Biochemist: The target is a tRNA adenosine deaminase-associated protein from the Terrabacteria group, possibly a single domain: MAQTGFAVAAFRDGDLWQVEALPPAMLGDLGVLLQALRSQPPEGGPFVIAAVDDEFFLIARQDGPRISLLLSDMTASVEYPLAAQVLARLGEDPPDDDELDEVWPVGDLDLFADLDLAEDEMEQILDDMDAYPDEMLETIVERIGLGDSYARATESARAVR

The starting design is an 83-residue minibinder: SKIDYDKFKNEKEFLKFASKVVKEIPEKVRPPGMAYLRYLMKRYAEGKISYKEFFEKVKSFFEFYRKKGGKKFYSELLALANQ

Structure prediction before any mutation:
Amino acid sequence: MAQTGFAVAAFRDGDLWQVEALPPAMLGDLGVLLQALRSQPPEGGPFVIAAVDDEFFLIARQDGPRISLLLSDMTASVEYPLAAQVLARLGEDPPDDDELDEVWPVGDLDLFADLDLAEDEMEQILDDMDAYPDEMLETIVERIGLGDSYARATESARAVR
Amino acid sequence: SKIDYDKFKNEKEFLKFASKVVKEIPEKVRPPGMAYLRYLMKRYAEGKISYKEFFEKVKSFFEFYRKKGGKKFYSELLALANQ
């Protein structure tokens, strides 16, 4: 059964960032999302965001020949194949009891440092145990200056509530 | 304050509480880690973990929120536990 949620790609067109919706079918497979990312204009470090069931999200960003990856909640890997694929690519083990005392976001927390969202600021956003995944994403995209573009790209997904 | 886990006198009472958490809490708050709680319930239902193991892991999960400061979620847990 298809998961609910949305995916967007962000890329530079000249001096300006653009944010465009991606087909929701891409939410099922990290490889498909990464292929979509690699097809974007490479200047400025394009990225994709995938948000699933309002329970977790991932961000993948092209950084030259490398891909930076961030998963908002590693415990989602026990139920969501997409999250498990992110952990596998990061080289992380699935969560267990010993990891419940740790921060659940995993990956490259500094992936937007060049856009003035420092690693410690990202960690603080993701560590707020009372914040919802969509609120975390809104804070992130506002801090990097893409709030309006992101809101427009995700408008139809938000209307479905 | 804290959930009084000793009030759950048997497996039936604790499982009923855990089931209510999974069904009712997401309607009010959406904390991270709900997939993990659902996973634990599935593993217990499938006989993959014992009741003792299930109870201790679920308790640890809830107490993680209390200690970490997930006040919205823990407040709802406490309210549900006191029904």

What is the site like?

Structural biologist: It is acidic, with target residues Asp54, Glu55, Glu79, Asp97, Asp130 and Asp134, while its Val78, Leu100, Met129 and Tyr132 offer nonpolar surface. All structures and outcomes here are computed, not measured.

Biochemist: The first trial gives the binder p.Arg30Glu, p.Ala35Met, p.Lys57His and p.Phe61Tyr. What happens?

Structural biologist: Loop residue Arg30 forms salt bridges with target Asp54 and Asp134. Ala35, Lys57 and Phe61 meet target Glu79, Asp97 and Trp104, respectively. The variant scores far below the start and cannot be placed reliably. Charge reversal at position 30 is a plausible cause, but no substitution is isolated.

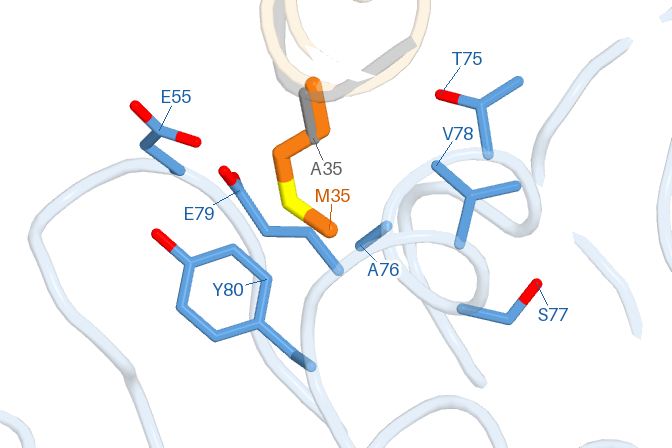
The p.Ala35Met substitution, overlaid on the earlier pose near target Glu79 and Tyr80, with the old side chain gray, the new orange and target residues blue. In every panel, a dashed line is a polar contact in that particular model; only those that persist from model to model count as bonds in the text.

Biochemist: What about p.Tyr36Lys?

Structural biologist: Tyr36, in helix 2, rests against target Leu100. The substitution is predicted to be strongly deleterious, leaving no dependable pose. Even on an acidic target, this spot probably needs a ring more than a charge.

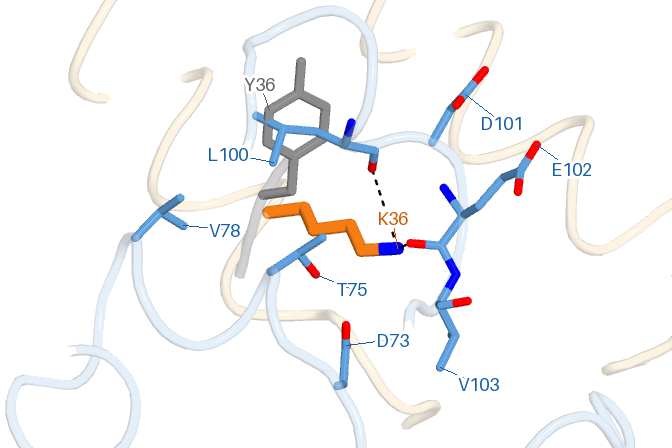
The p.Tyr36Lys substitution near target Thr75 and Leu100.

Biochemist: And p.Arg30Met, p.Gly33Asn, p.Tyr36Arg and p.Tyr39Trp together?

Structural biologist: Besides the Arg30 and Tyr36 contacts, this involves Gly33's backbone hydrogen bond to target Asp73 and Tyr39's packing against target Val78. The modelled interface deteriorates sharply, and placement becomes uncertain. Lost salt bridges, lost packing or crowding could each contribute.

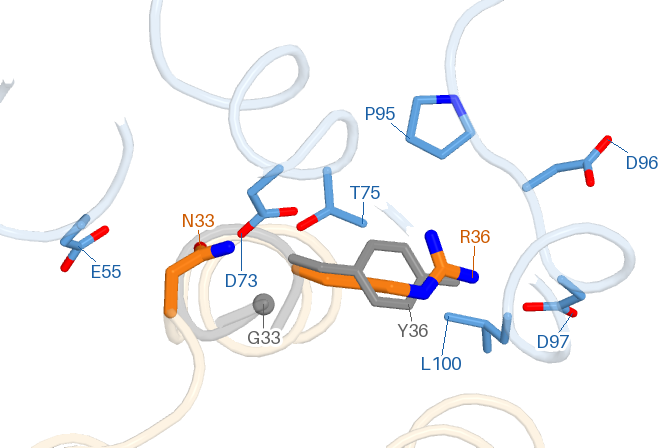
The p.Tyr36Arg and p.Gly33Asn substitutions, overlaid on the earlier pose near target Asp73 and Leu100.

Biochemist: How do p.Tyr36Arg, p.Arg38Glu, p.Phe64Ile and p.Lys68Glu fare?

Structural biologist: Near Tyr36, Arg38 pairs with target Glu55 and Glu79, while Phe64 and Lys68 in helix 3 touch target Met129. The set is computed to be highly unfavorable, with no trustworthy pose. The new carboxylates may be repelled, though blame cannot be apportioned.

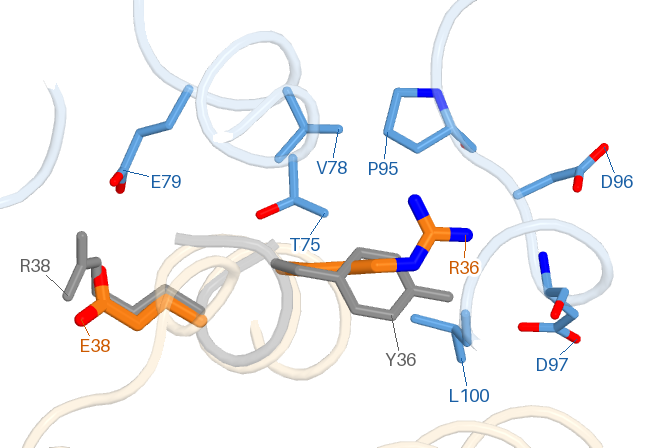
The p.Tyr36Arg and p.Arg38Glu substitutions, overlaid on the earlier pose near target Glu79 and Leu100.

Biochemist: What does p.Phe64Trp do?

Structural biologist: Phe64 lies against target Leu100, Asp101, Trp104 and Met129. The variant scores far above the start and becomes the current lead. Trp64 contacts target Glu102, Val103 and Met129, hydrogen-bonding to Glu102. Indole probably suits this partly polar patch by combining a broad face with a donor. Elsewhere, binder Lys68 gains a salt bridge to target Asp127, while binder Arg30 loses its bridge to Asp54.

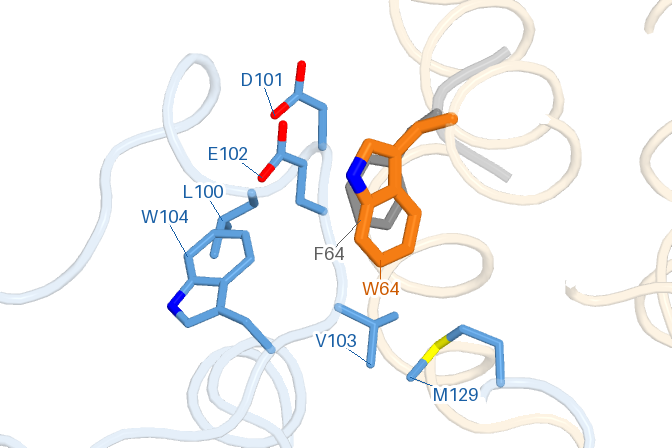
The p.Phe64Trp substitution near target Glu102, Val103 and Met129.

Biochemist: And p.Lys68Arg?

Structural biologist: Lys68 now engages target Asp127 and Met129. The substitution is predicted to weaken binding. Arginine only grazes them, so the lost salt bridge may be responsible.

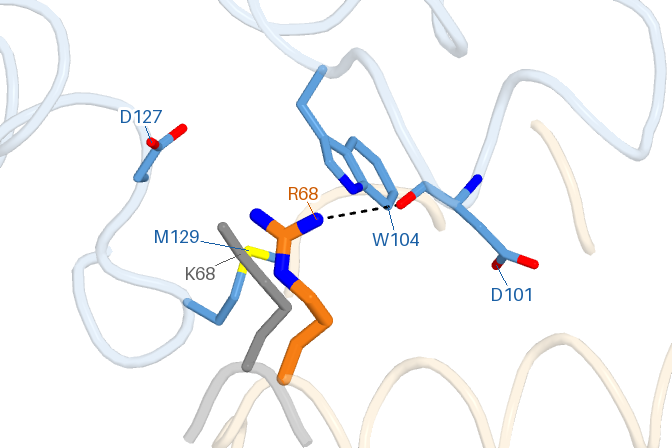
The p.Lys68Arg substitution near target Asp127 and Met129.

Biochemist: What about p.Lys71Glu?

Structural biologist: Lys71, in helix 4, hydrogen-bonds through its backbone to target Asp130. This scores below the current lead. The bond survives, but the new carboxylate sits near Asp130, suggesting repulsion in this setting. Binder Arg30 also switches its salt bridge from target Asp134 to Asp54.

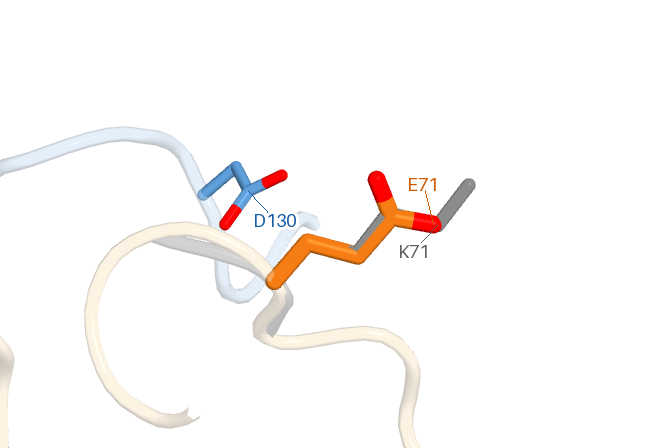
The p.Lys71Glu substitution near target Asp130.

Biochemist: How does p.Tyr65His fare?

Structural biologist: Tyr65, in helix 3, leans on target Met129. The change is computed to be unfavorable. Histidine keeps that contact, so the cost may be indirect: binder Val29 and Phe61 lose their packing against target Tyr132 and Val103, and the bridge to target Asp134 disappears.

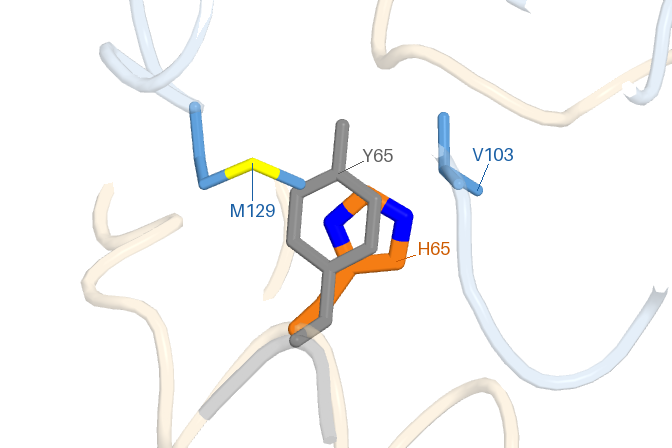
The p.Tyr65His substitution near target Val103 and Met129.

Biochemist: What if p.Glu56Lys, p.Tyr65His, p.Lys68Arg and p.Lys72Arg come together?

Structural biologist: Glu56, in helix 3, has no lasting target contact, and Tyr65 and Lys68 sit as described. Lys72, in helix 4, hydrogen-bonds with target Asp130 and touches Tyr132. The modelled interface improves, making this the current lead. Arg72 keeps those contacts and adds a hydrogen bond to target Tyr132 and a salt bridge to Glu135. His65 merely brushes target Met129, Arg68 lies against it, and Lys56 stays unengaged. The guanidinium at 72 may offset two individually unfavorable substitutions, but this trial cannot establish that.

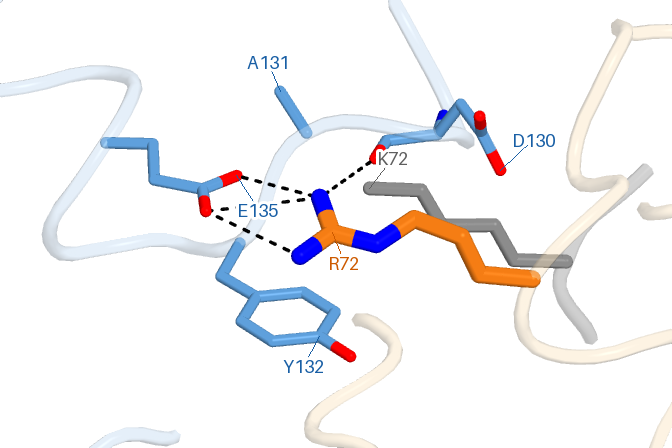
The p.Lys72Arg substitution near target Asp130, Tyr132 and Glu135.

Biochemist: And p.Pro32Ile, p.Tyr36Asn, p.Tyr39Arg and p.Phe61Ile?

Structural biologist: Loop residue Pro32 now touches target Met129, and Phe61 has no steady partner. Both tyrosines cover target Leu100, with Tyr39 also hydrogen-bonding to target Asp97. The variant scores far below the current lead and has no credible pose. Removing the rings may be costly, although the effects are inseparable.

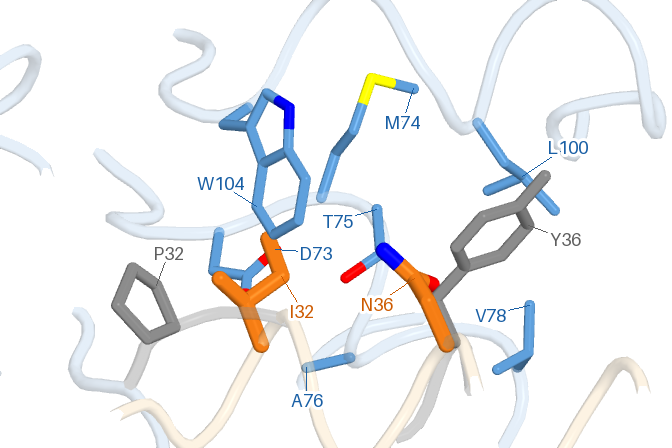
The p.Pro32Ile and p.Tyr36Asn substitutions, overlaid on the earlier pose near target Thr75, Leu100 and Trp104.

Biochemist: What does p.Met34Lys do?

Structural biologist: Met34, in helix 2, scarcely reaches target Glu55. The substitution is predicted to be strongly deleterious, and placement becomes unreliable. The contacts do not explain this; perhaps methionine supports the binder's own fold.

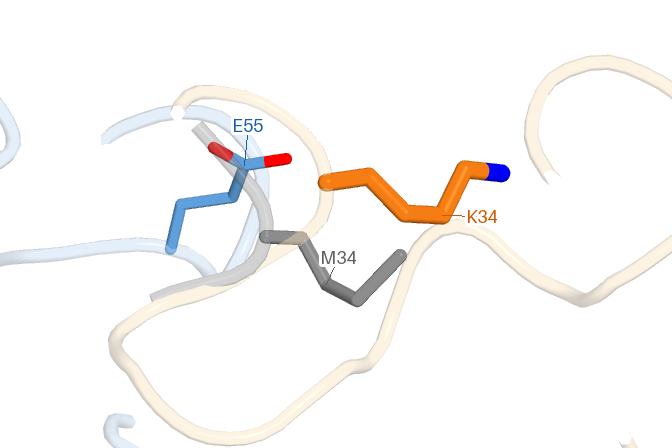
The p.Met34Lys substitution near target Glu55.

Biochemist: What about the reversion p.Arg72Lys?

Structural biologist: Arg72 engages target Asp130, Tyr132 and Glu135. Reverting it is predicted to weaken binding greatly. Lysine retains only Asp130 as a partner, and binder Val29, Tyr36 and Tyr39 also lose contacts. This isolates arginine's importance here, probably because its branched, planar tip reaches several partners at once.

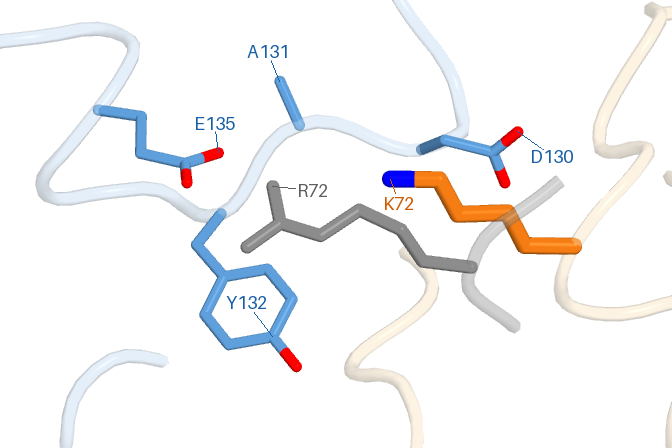
The p.Arg72Lys substitution near target Asp130, Tyr132 and Glu135.

Biochemist: How does p.Lys71Glu fare in this background?

Structural biologist: Lys71 still makes its backbone hydrogen bond to target Asp130. This time the substitution is predicted to be beneficial and joins the current lead. Glu71 keeps the bond without the earlier close approach of like charges. Neighboring Arg72 may help accommodate it, but no new contact explains the gain.

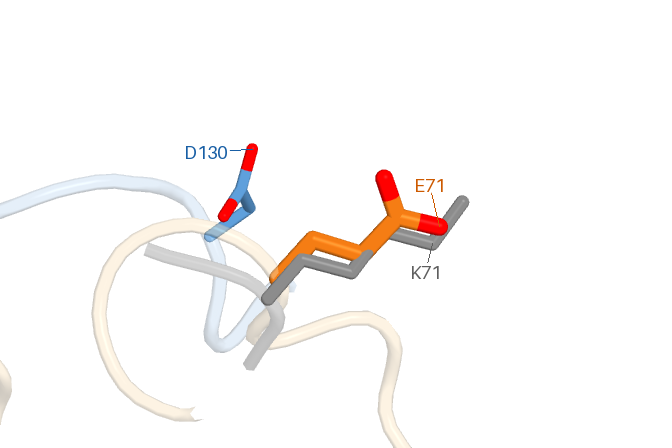
The p.Lys71Glu substitution near target Asp130.

Biochemist: And p.Ala35Arg?

Structural biologist: Ala35, in helix 2, nestles against target Glu79 and Tyr80. Arginine is computed to be highly unfavorable, with no reliable pose. There is probably too little room, however attractive the charge.

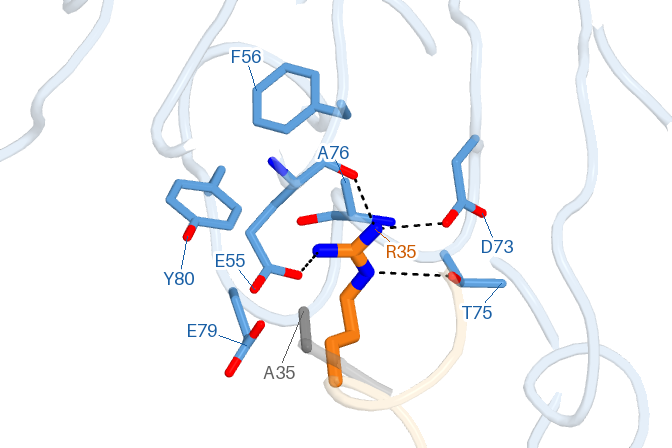
The p.Ala35Arg substitution near target Glu79 and Tyr80.

Biochemist: What happens with p.Lys57Tyr?

Structural biologist: Lys57, in helix 3, touches target Asp97 and hydrogen-bonds to its backbone. The modelled interface deteriorates severely. Tyrosine lies against target Asp97 and Asp98 without that bond. Despite contacts gained elsewhere, a positively charged donor seems better suited to these acids.

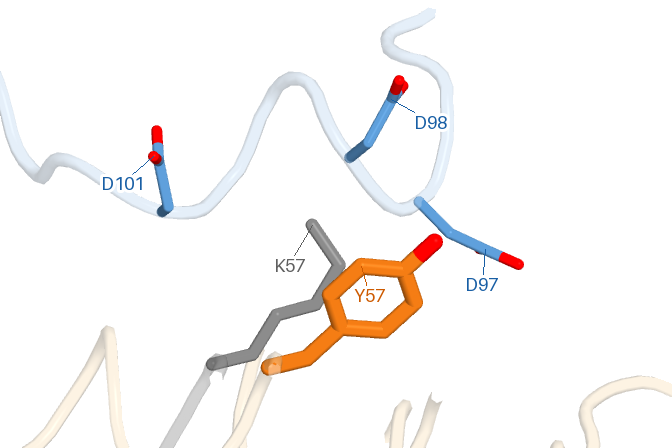
The p.Lys57Tyr substitution near target Asp97 and Asp98.

Biochemist: What about p.Tyr39Lys?

Structural biologist: Tyr39, in helix 2, covers target Val78 and Leu100 and hydrogen-bonds to Asp97. Lysine scores far below it and keeps only the Val78 contact. Tyrosine's ring and hydroxyl likely serve the nonpolar patch and the acid together.

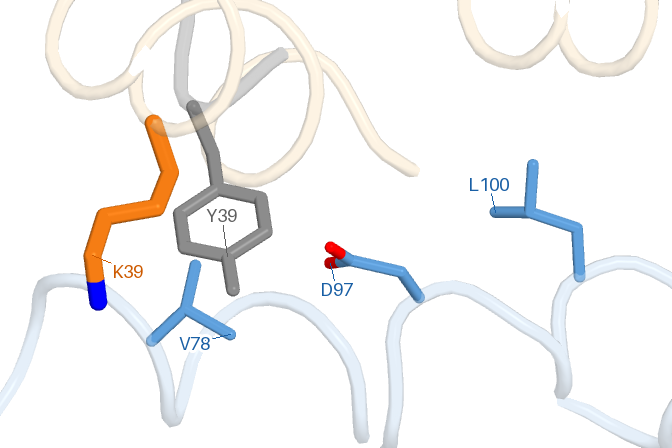
The p.Tyr39Lys substitution near target Val78, Asp97 and Leu100.

Biochemist: And p.Arg30Trp, p.Trp64Met, p.His65Tyr and p.Gly70Trp?

Structural biologist: Arg30 bridges to target Asp134 and touches Asp54 and Tyr132. Trp64 and His65 meet target Met129, which loop residue Gly70 only skims. The combination is predicted to weaken binding greatly, and no convincing pose emerges. Losing the arginine or the indole at 64 could matter, as could bulk at 70.

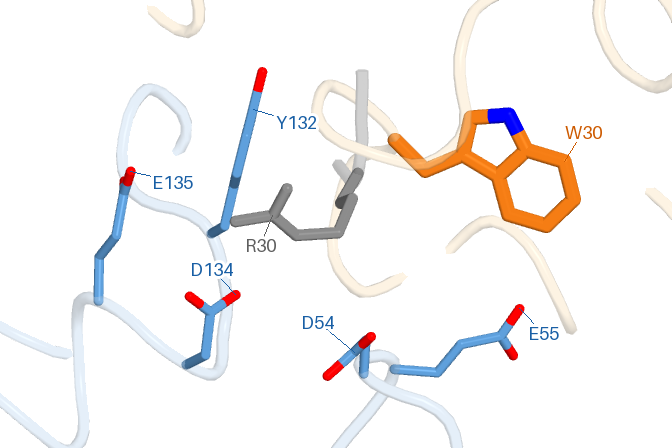
The p.Arg30Trp substitution, overlaid on the earlier pose near target Asp54, Tyr132 and Asp134.

Biochemist: Which design is best overall?

Structural biologist: The one carrying p.Glu56Lys, p.Phe64Trp, p.Tyr65His, p.Lys68Arg, p.Lys71Glu and p.Lys72Arg. It scores far above the start, with a confidently predicted interface.

Its sequence is: SKIDYDKFKNEKEFLKFASKVVKEIPEKVRPPGMAYLRYLMKRYAEGKISYKEFFKKVKSFFEWHRKRGGERFYSELLALANQ

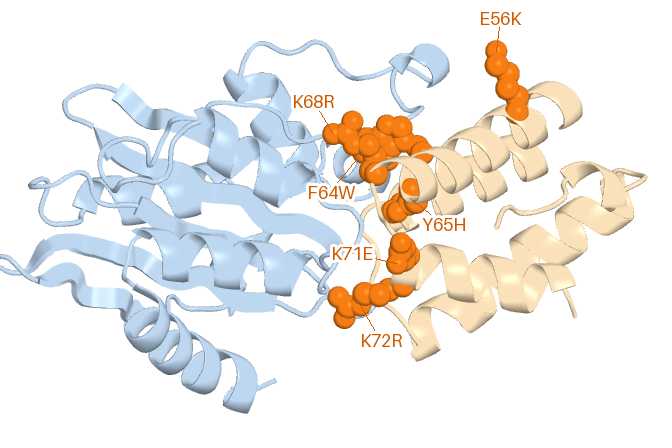
The whole final complex, with the target pale blue, the binder pale orange and side chains that differ from the start as orange spheres.

Biochemist: What does this target want from a binder?

Structural biologist: The predictions favor aromatic packing combined with well-placed positive charges. The clearest gains come from binder Trp64, against target Glu102 and Met129, and binder Arg72, reaching target Asp130, Tyr132 and Glu135. They also favor keeping tyrosines at 36 and 39 over target Leu100, a small residue at 35, methionine at 34, and lysine at 57 beside target Asp97. Binder Arg30 and Arg38 supply salt bridges and Gly33 a backbone hydrogen bond, although none is varied alone.

They disfavor adding positive charge indiscriminately, particularly at binder positions 34, 35, 36 and 39, and combinations that put glutamate at 30 or 38. Substitutions at 65, 68 and 71 need judging in context, since one computed to be unfavorable in one design can belong to a better one.